The target was the phosphocarrier protein HPr from Eubacteriales, with the sequence: MSQIRIKLNETADVREFVKAAEKCDFDVDICYGSAMVDAKSILGIISLGLAKILTVQCHGENKDFVREISKFAVA

The starting binder was a nanobody, numbered here sequentially along its chain: QVQLQESGGGLVQAGGSLRLSCAASGTTLSIYAVGWYRQAPGKERELVASILSDGSTLYADSVKGRFTISRDNAKNTVYLQMNSLKPEDTAVYYCAVYSPYYGGGRSSKEYWGQGTQVTVSS

Co-folded model of the target and the binder:
Amino acid sequence: MSQIRIKLNETADVREFVKAAEKCDFDVDICYGSAMVDAKSILGIISLGLAKILTVQCHGENKDFVREISKFAVA
Amino acid sequence: QVQLQESGGGLVQAGGSLRLSCAASGTTLSIYAVGWYRQAPGKERELVASILSDGSTLYADSVKGRFTISRDNAKNTVYLQMNSLKPEDTAVYYCAVYSPYYGGGRSSKEYWGQGTQVTVSS
């Protein structure tokens, strides 16, 4: 399970992120505090709030996905 | 068991208005994010409006200024007021609720209504 830290500042960022996650044939979760949501759900991600530092948990490996979301990554 | 029932769809001429309702049972809507999605034939489903548990609202750019989402906690119902309707707004509209999960495992997280048709004629 790999973990990536991201920040999504507006709804357009969320839509782009979800489209990338939907290409994965494994589950992808997003965590904020104790809350977890399905990364493939726009409403789920929005429920955590925009402009938060979120943790992405991949239940598999997809190099294209990691590359696509790197623009949202934070150090 | 969460159940969502949409109503208020129909046929309307361009420039007209409709108000959609999403009544919930089996849960309290005010503690979750609630969204309205739409899907036109041959197109991907699109989130057009959402209301978060804290009452804040978000809209797709295509509907800003025309659509308003609101919640009536006493009736456990979320509304979508659609004004200045355009033929491009023609779609099936779905109400959805998202429940985050906690702890180490995934659980049920997203609930959907059956949809209500909105048709805007020119």

All structures and binding outcomes are computed predictions, with no experimental measurement behind them.

Round 1 tested G103F in CDR3, and the takeaway was that predicted binding deteriorated. The glycine only grazed target S34 and M36, and the phenylalanine did no more. The contacts did not explain the decline, although the loop may have depended on glycine's flexibility. The starting design remained the baseline.

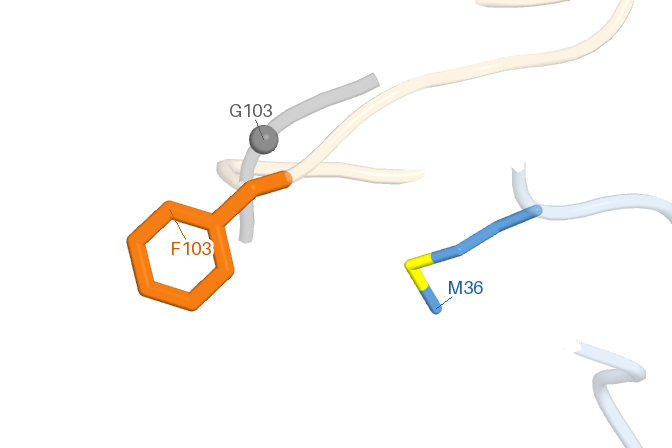
G103F beside target M36, with the old side chain in gray, the new one in orange and target residues in blue. Here and below, any dashes link polar atoms that lie close in one sampled model; a bond that most other predictions lack is treated as absent in the text.

In round 2, G35F in CDR1 was annotated as affinity-neutral in the prediction. Where glycine had hardly reached target L43, the ring packed against L43, I46 and S47, and binder E110 and W112 also met L43. However, binder A33 lost its packing on L43, Y37 its hydrogen bond to that residue's backbone, and E44 its salt bridge to target K19. Gains and losses apparently cancelled, and the edit was not kept.

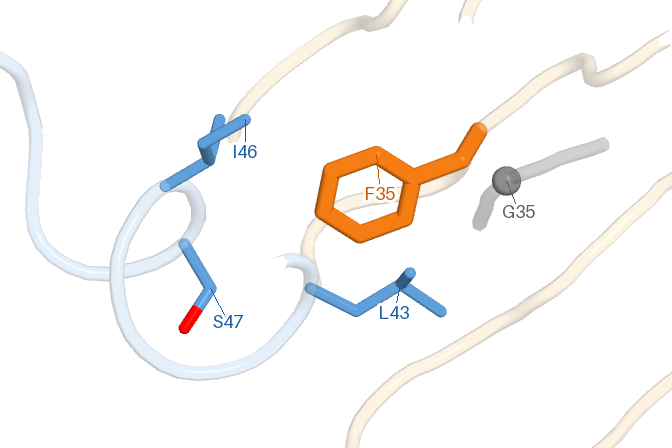
G35F with target L43, I46 and S47.

Introducing S50F into CDR2 in round 3 sharply lowered predicted affinity. The serine had lain at the margin of target L43 and I46, and phenylalanine packed on both and on S47. Meanwhile binder A33, E44 and L47 lost their contacts with target L43, K19 and I42, respectively. The ring may have been too bulky to fit without displacing its neighbors.

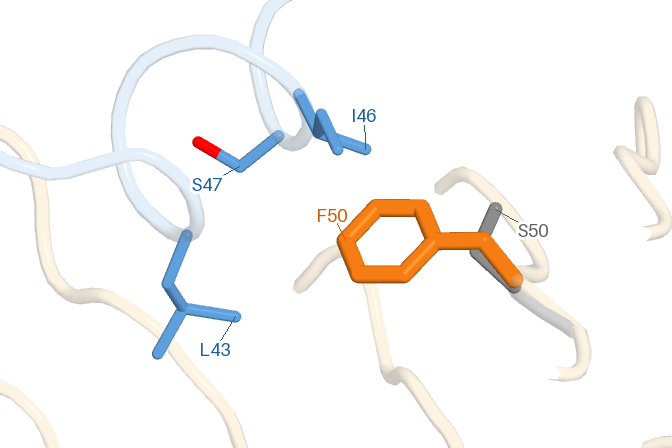
S50F with target L43, I46 and S47, the old binder laid onto the new pose.

For Y101F with Y102N in CDR3, the round 4 takeaway was weaker predicted binding. Binder Y101 had packed on target D29, M36 and V37 and hydrogen-bonded to D29 and the backbone of M36, V37 and D38, while Y102 had rested on target S34 and A35. Neither replacement held a stable contact, and binder P100 lost target V37. The loop seemed to have loosened from the target strand, but the effects of the two edits could not be separated.

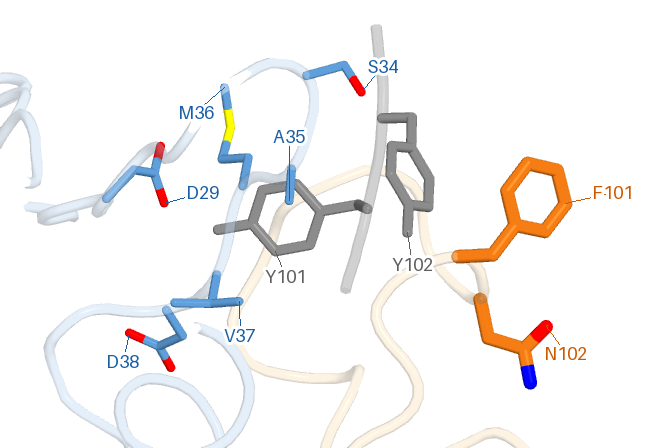
Y101F and Y102N with target D29 and S34 through D38.

Round 5 combined A33L in CDR1 with Y101I, a pair annotated as strongly affinity-reducing in the prediction. No reliable complex emerged, so the new contacts were unknown. Leucine may have crowded target L43 and S47, where the small alanine had fitted, or isoleucine may have been a poor substitute for the flat ring against target M36 and V37.

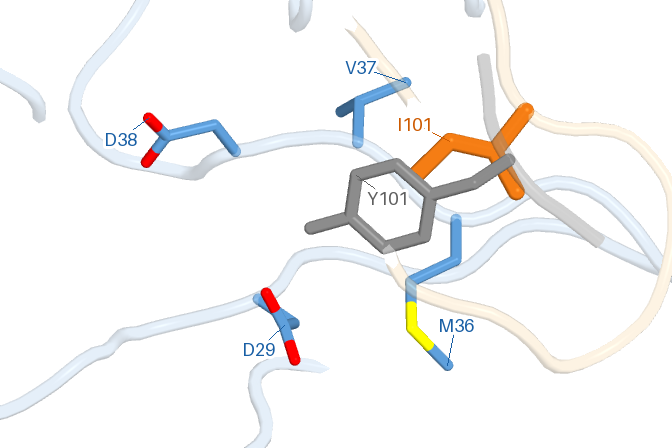
Y101I with target D29, M36, V37 and D38.

Introducing Y98R into CDR3 in round 6 greatly lowered predicted affinity. The tyrosine had packed on target V37, S41, L43 and G44 and hydrogen-bonded to the D38 backbone. Arginine formed a salt bridge with D38 but retained only the G44 packing, and binder E44 and P100 lost their contacts. An ion pair apparently could not replace a ring seated between the target's strand and helix.

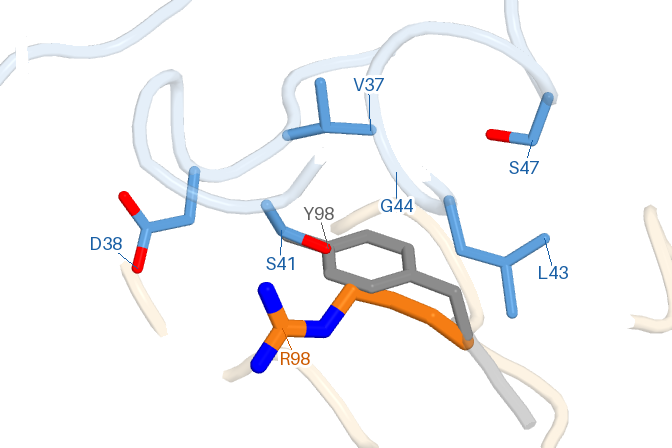
Y98R with target V37, D38, S41, L43, G44 and S47.

Round 7 paired G35K in CDR1 with P100N in CDR3, and the takeaway was far poorer predicted binding. The glycine had been at the fringe of target L43, and the proline had packed on target V37. The variant had no dependable pose. Placing a charge near the hydrophobic L43 was a plausible cost, but neither edit was tested alone. The starting design was still the baseline.

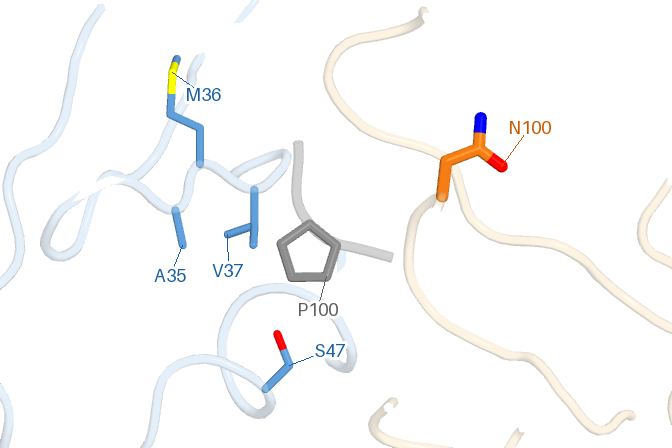
P100N with target A35, M36, V37 and S47, the variant laid onto the earlier design's pose.

In round 8, Y101L with E110T, both in CDR3, was annotated as strongly detrimental to predicted affinity. Leucine kept none of the tyrosine's contacts with the target strand in any stable form. The shorter threonine scarcely reached target S41, to which the glutamate had hydrogen-bonded, and the salt bridge from binder E44 to target K19 disappeared. Either edit could have contributed.

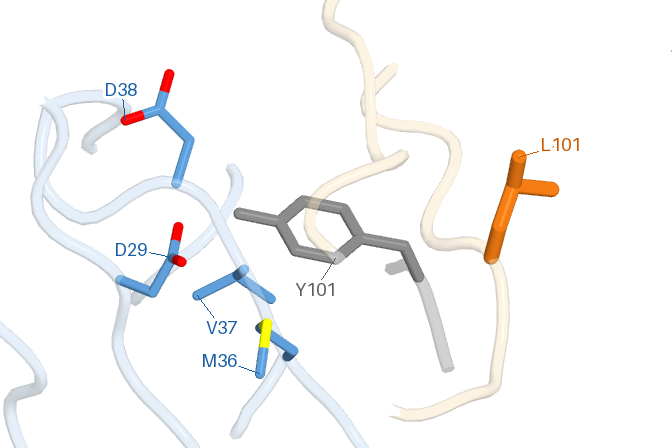
Y101L with target D29, M36, V37 and D38.

Introducing V34T into CDR1 in round 9 left predicted affinity about level. Valine and threonine are similar in shape, and both only brushed target L43, so the added hydroxyl probably had little bearing on the interface. The edit was not retained.

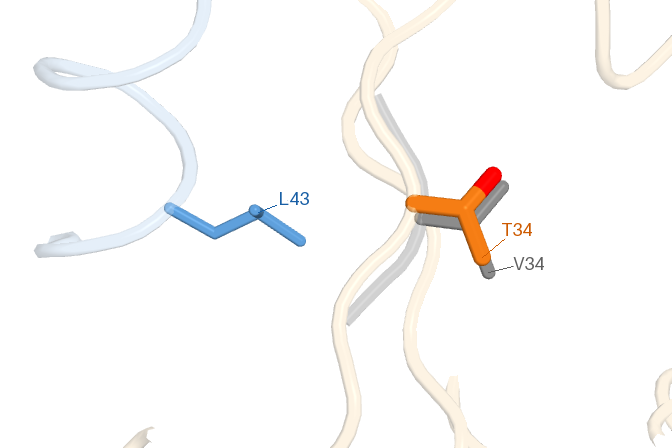
V34T beside target L43.

Round 10 tested L52Y in CDR2, and the takeaway was that predicted binding improved. Leucine had packed on target I46, whereas tyrosine hydrogen-bonded to the I46 backbone and packed on target S47 and G49. Binder L47 gained packing on I46, and A96 and E110 on target L43. Binder A33 lost its L43 contact, Y37 its hydrogen bond and E44 its salt bridge. A ring with a hydrogen-bond donor appeared to suit the end of this helix, where backbone carbonyls tend to be available. L52Y was carried forward as the new baseline.

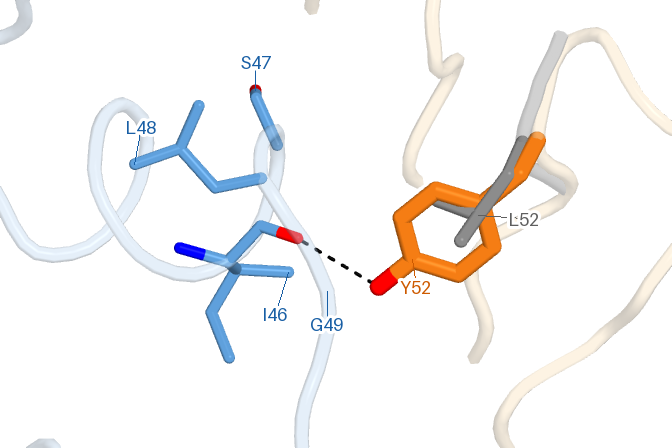
L52Y with target I46, S47, L48 and G49, the old binder laid onto the new pose.

In round 11, L58D in CDR2 with Y102R in CDR3 was annotated as severely affinity-reducing in the prediction. The leucine had packed on target L50 and the tyrosine on target S34 and A35, and the variant could not be placed with confidence. Both edits put a charge where an uncharged side chain had packed, so either might have been responsible.

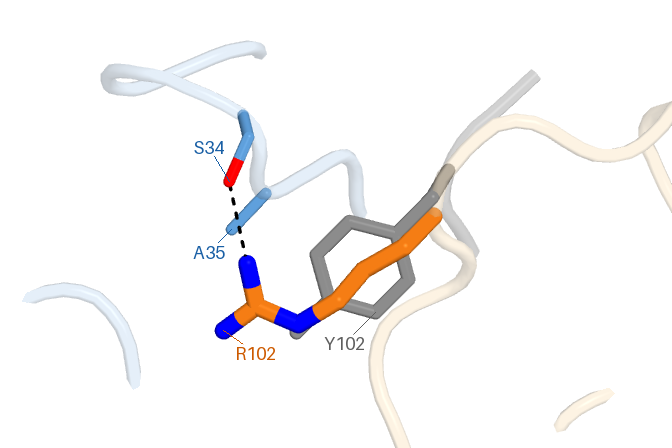
Y102R with target S34 and A35.

Introducing P100A into CDR3 in round 12 kept predicted affinity roughly unchanged. In this baseline the proline only skimmed target A35, M36 and V37, as did the alanine. Proline's rigidity therefore seemed dispensable, but the edit was not adopted.

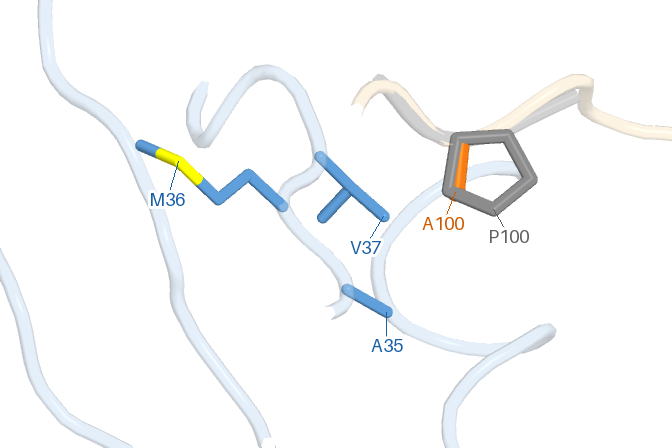
P100A with target A35, M36 and V37.

For Y98G with P100A in round 13, the takeaway was a steep fall in predicted binding. No credible pose was obtained. Since P100A alone had been neutral, the likely cause was Y98G, which removed the ring that packed on target V37, L43 and G44 and the hydroxyl available to the D38 backbone.

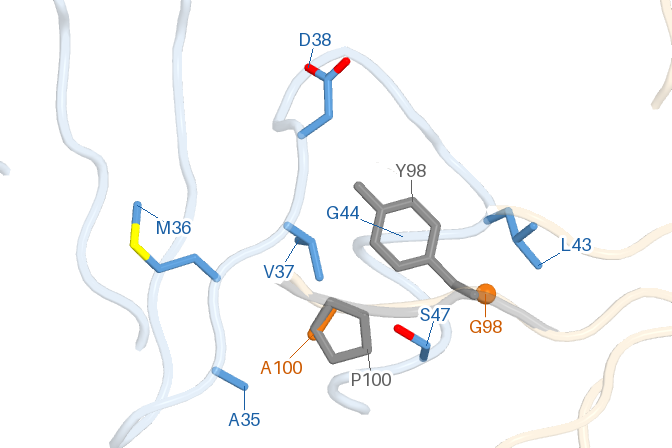
Y98G and P100A with target A35 through D38, L43, G44 and S47.

In round 14, Y101G was annotated as highly unfavorable for predicted affinity. Glycine made no lasting target contact, and neighboring binder Y102 lost its packing on target S34 and A35. The salt bridge from binder E44 to target K19 returned without rescuing the design. The side chain at 101 thus appeared to hold this stretch of CDR3 against the target strand.

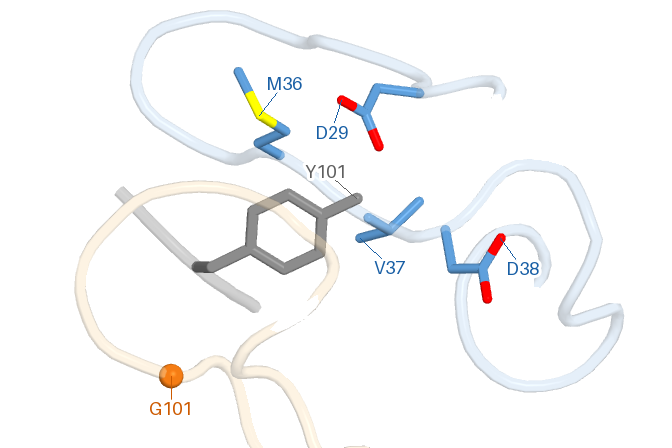
Y101G with target D29, M36, V37 and D38.

Introducing Y52W and Y101N together in round 15 substantially lowered predicted affinity. Binder W52 stayed engaged, hydrogen-bonding to the backbone of target I46 and S47 and packing on I46 and G49, and binder E44 again paired with target K19. Binder N101 kept only the backbone-to-backbone hydrogen bond with target M36. The contacts pointed toward lost packing at 101, although Y52W was not tested separately.

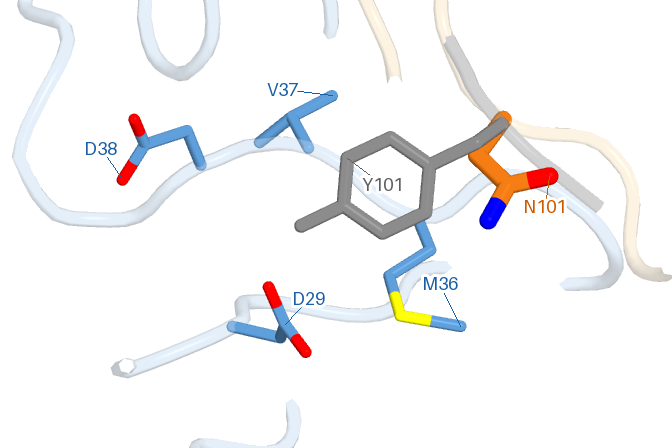
Y101N with target D29, M36, V37 and D38.

Round 16 tested Y101H, and the takeaway was that predicted binding held steady. Histidine lost the contacts with target D29 but still packed on M36 and V37 and hydrogen-bonded to the M36 backbone. This suggested that a ring lying on the strand mattered more than the bond to D29. The baseline remained the L52Y design.

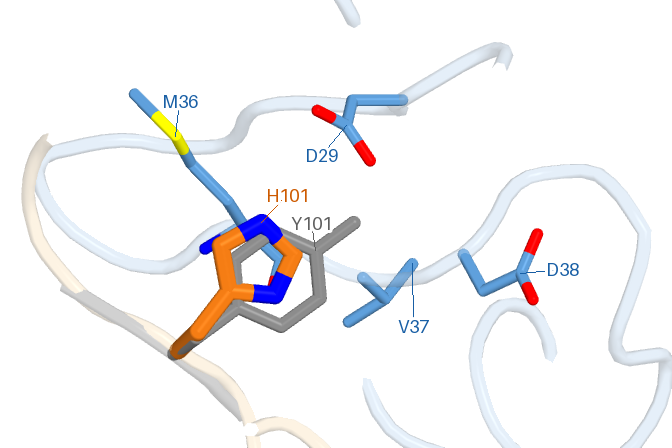
Y101H with target D29, M36, V37 and D38.

In round 17, A33V in CDR1 with Y98K was annotated as strongly affinity-reducing in the prediction. The alanine had packed on target S47 and the tyrosine on target V37, L43 and G44, and the variant yielded no trustworthy pose. The result resembled the earlier replacements of Y98, but crowding by valine could not be excluded.

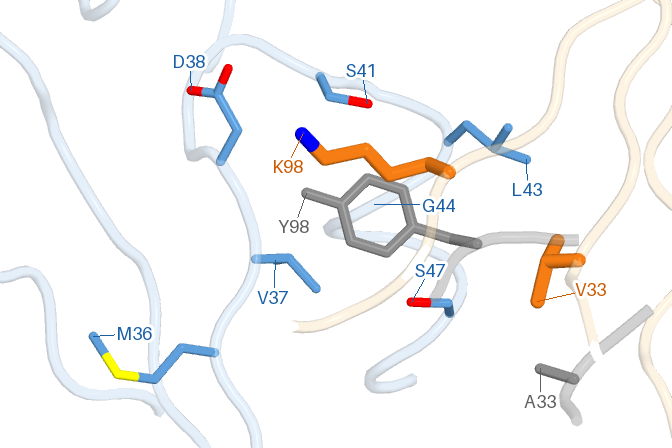
Y98K and A33V with target M36, V37, D38, S41, L43, G44 and S47.

Introducing V97L and Y101W into CDR3 in round 18 raised predicted affinity. Leucine, like valine, had only marginal contact with target L43. Tryptophan gave up the hydrogen bonds to target D29 and V37 but preserved the packing on D29, M36 and V37 and the backbone pairing with M36. Binder S108 gained packing on target D38, and binder E44 regained its salt bridge to target K19. The broader ring may have covered the strand better, though an indirect contribution from V97L was possible. Both edits joined L52Y in the baseline.

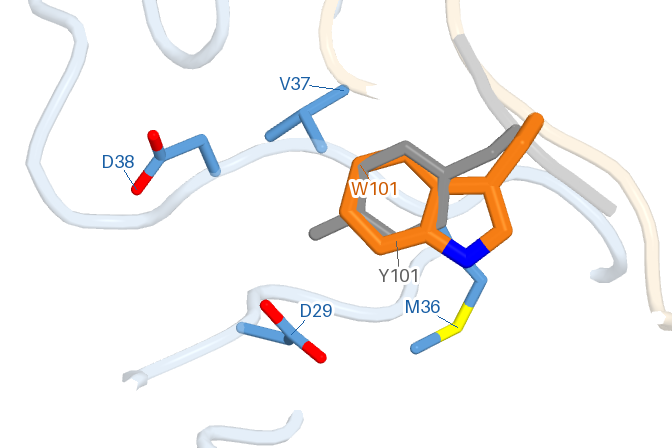
Y101W with target D29, M36, V37 and D38.

For Y98H in round 19, the takeaway was that predicted binding deteriorated sharply. Histidine still packed on target V37, L43 and G44 but lost the hydrogen bond to the D38 backbone. Binder S108 also lost D38, while binder E44 gained a salt bridge to target R15. A smaller ring was apparently insufficient, perhaps because tyrosine's length and hydroxyl were needed to reach that backbone. The edit was discarded.

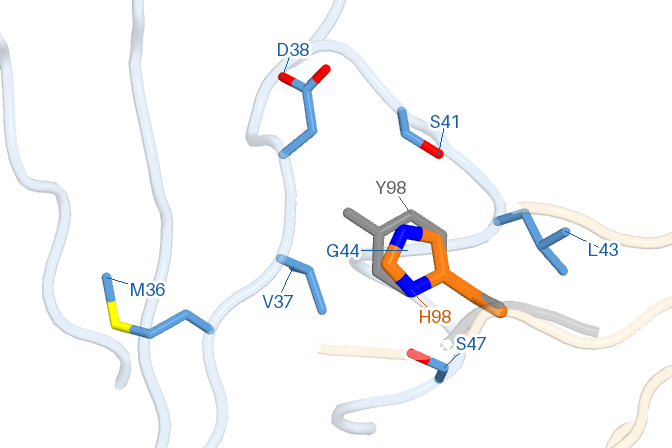
Y98H with target M36, V37, D38, S41, L43, G44 and S47.

The best design overall was the round 18 baseline, carrying L52Y, V97L and Y101W. It had a confidently modelled interface and was predicted to bind far better than the starting nanobody.

Its sequence was: QVQLQESGGGLVQAGGSLRLSCAASGTTLSIYAVGWYRQAPGKERELVASIYSDGSTLYADSVKGRFTISRDNAKNTVYLQMNSLKPEDTAVYYCALYSPWYGGGRSSKEYWGQGTQVTVSS

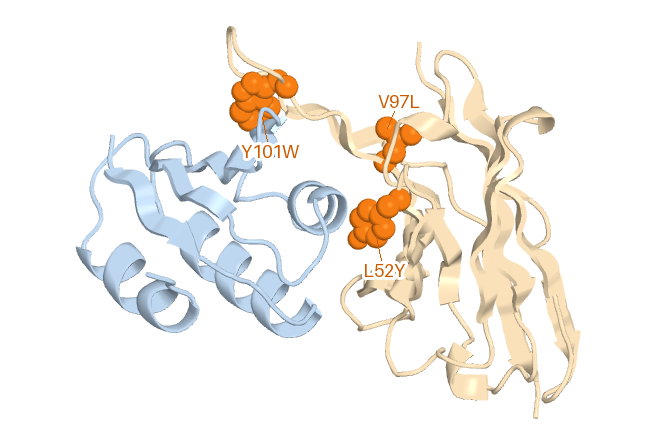
The whole final complex, with the target in pale blue, the binder in pale orange and side chains that differ from the start as orange spheres.

Overall, the predictions favored aromatic side chains at three binder positions. Position 98 called for tyrosine, packed among target V37, L43 and G44 and bonded to the D38 backbone. Position 101 favored a ring on target M36 and V37, with tryptophan in the best design and histidine about equal to tyrosine; phenylalanine was tried only with a second edit and lost contact. Position 52 favored tyrosine over leucine, bonded to the target I46 backbone. Around these, the final model had binder Y37, L47 and L58 on the hydrophobic target residues L43, I46 and L50, binder Y102 on target S34 and A35, and binder R106 paired with target D27, D29 and D38, although these contributions were not isolated.

The predictions disfavored replacing Y98, removing the ring at 101, and placing phenylalanine at binder position 50 or 103. Paired edits that put a charge near the target's hydrophobic helix or enlarged binder A33 also fared poorly. Added contacts and salt bridges were unreliable guides by themselves, and did not compensate when an aromatic anchor was lost.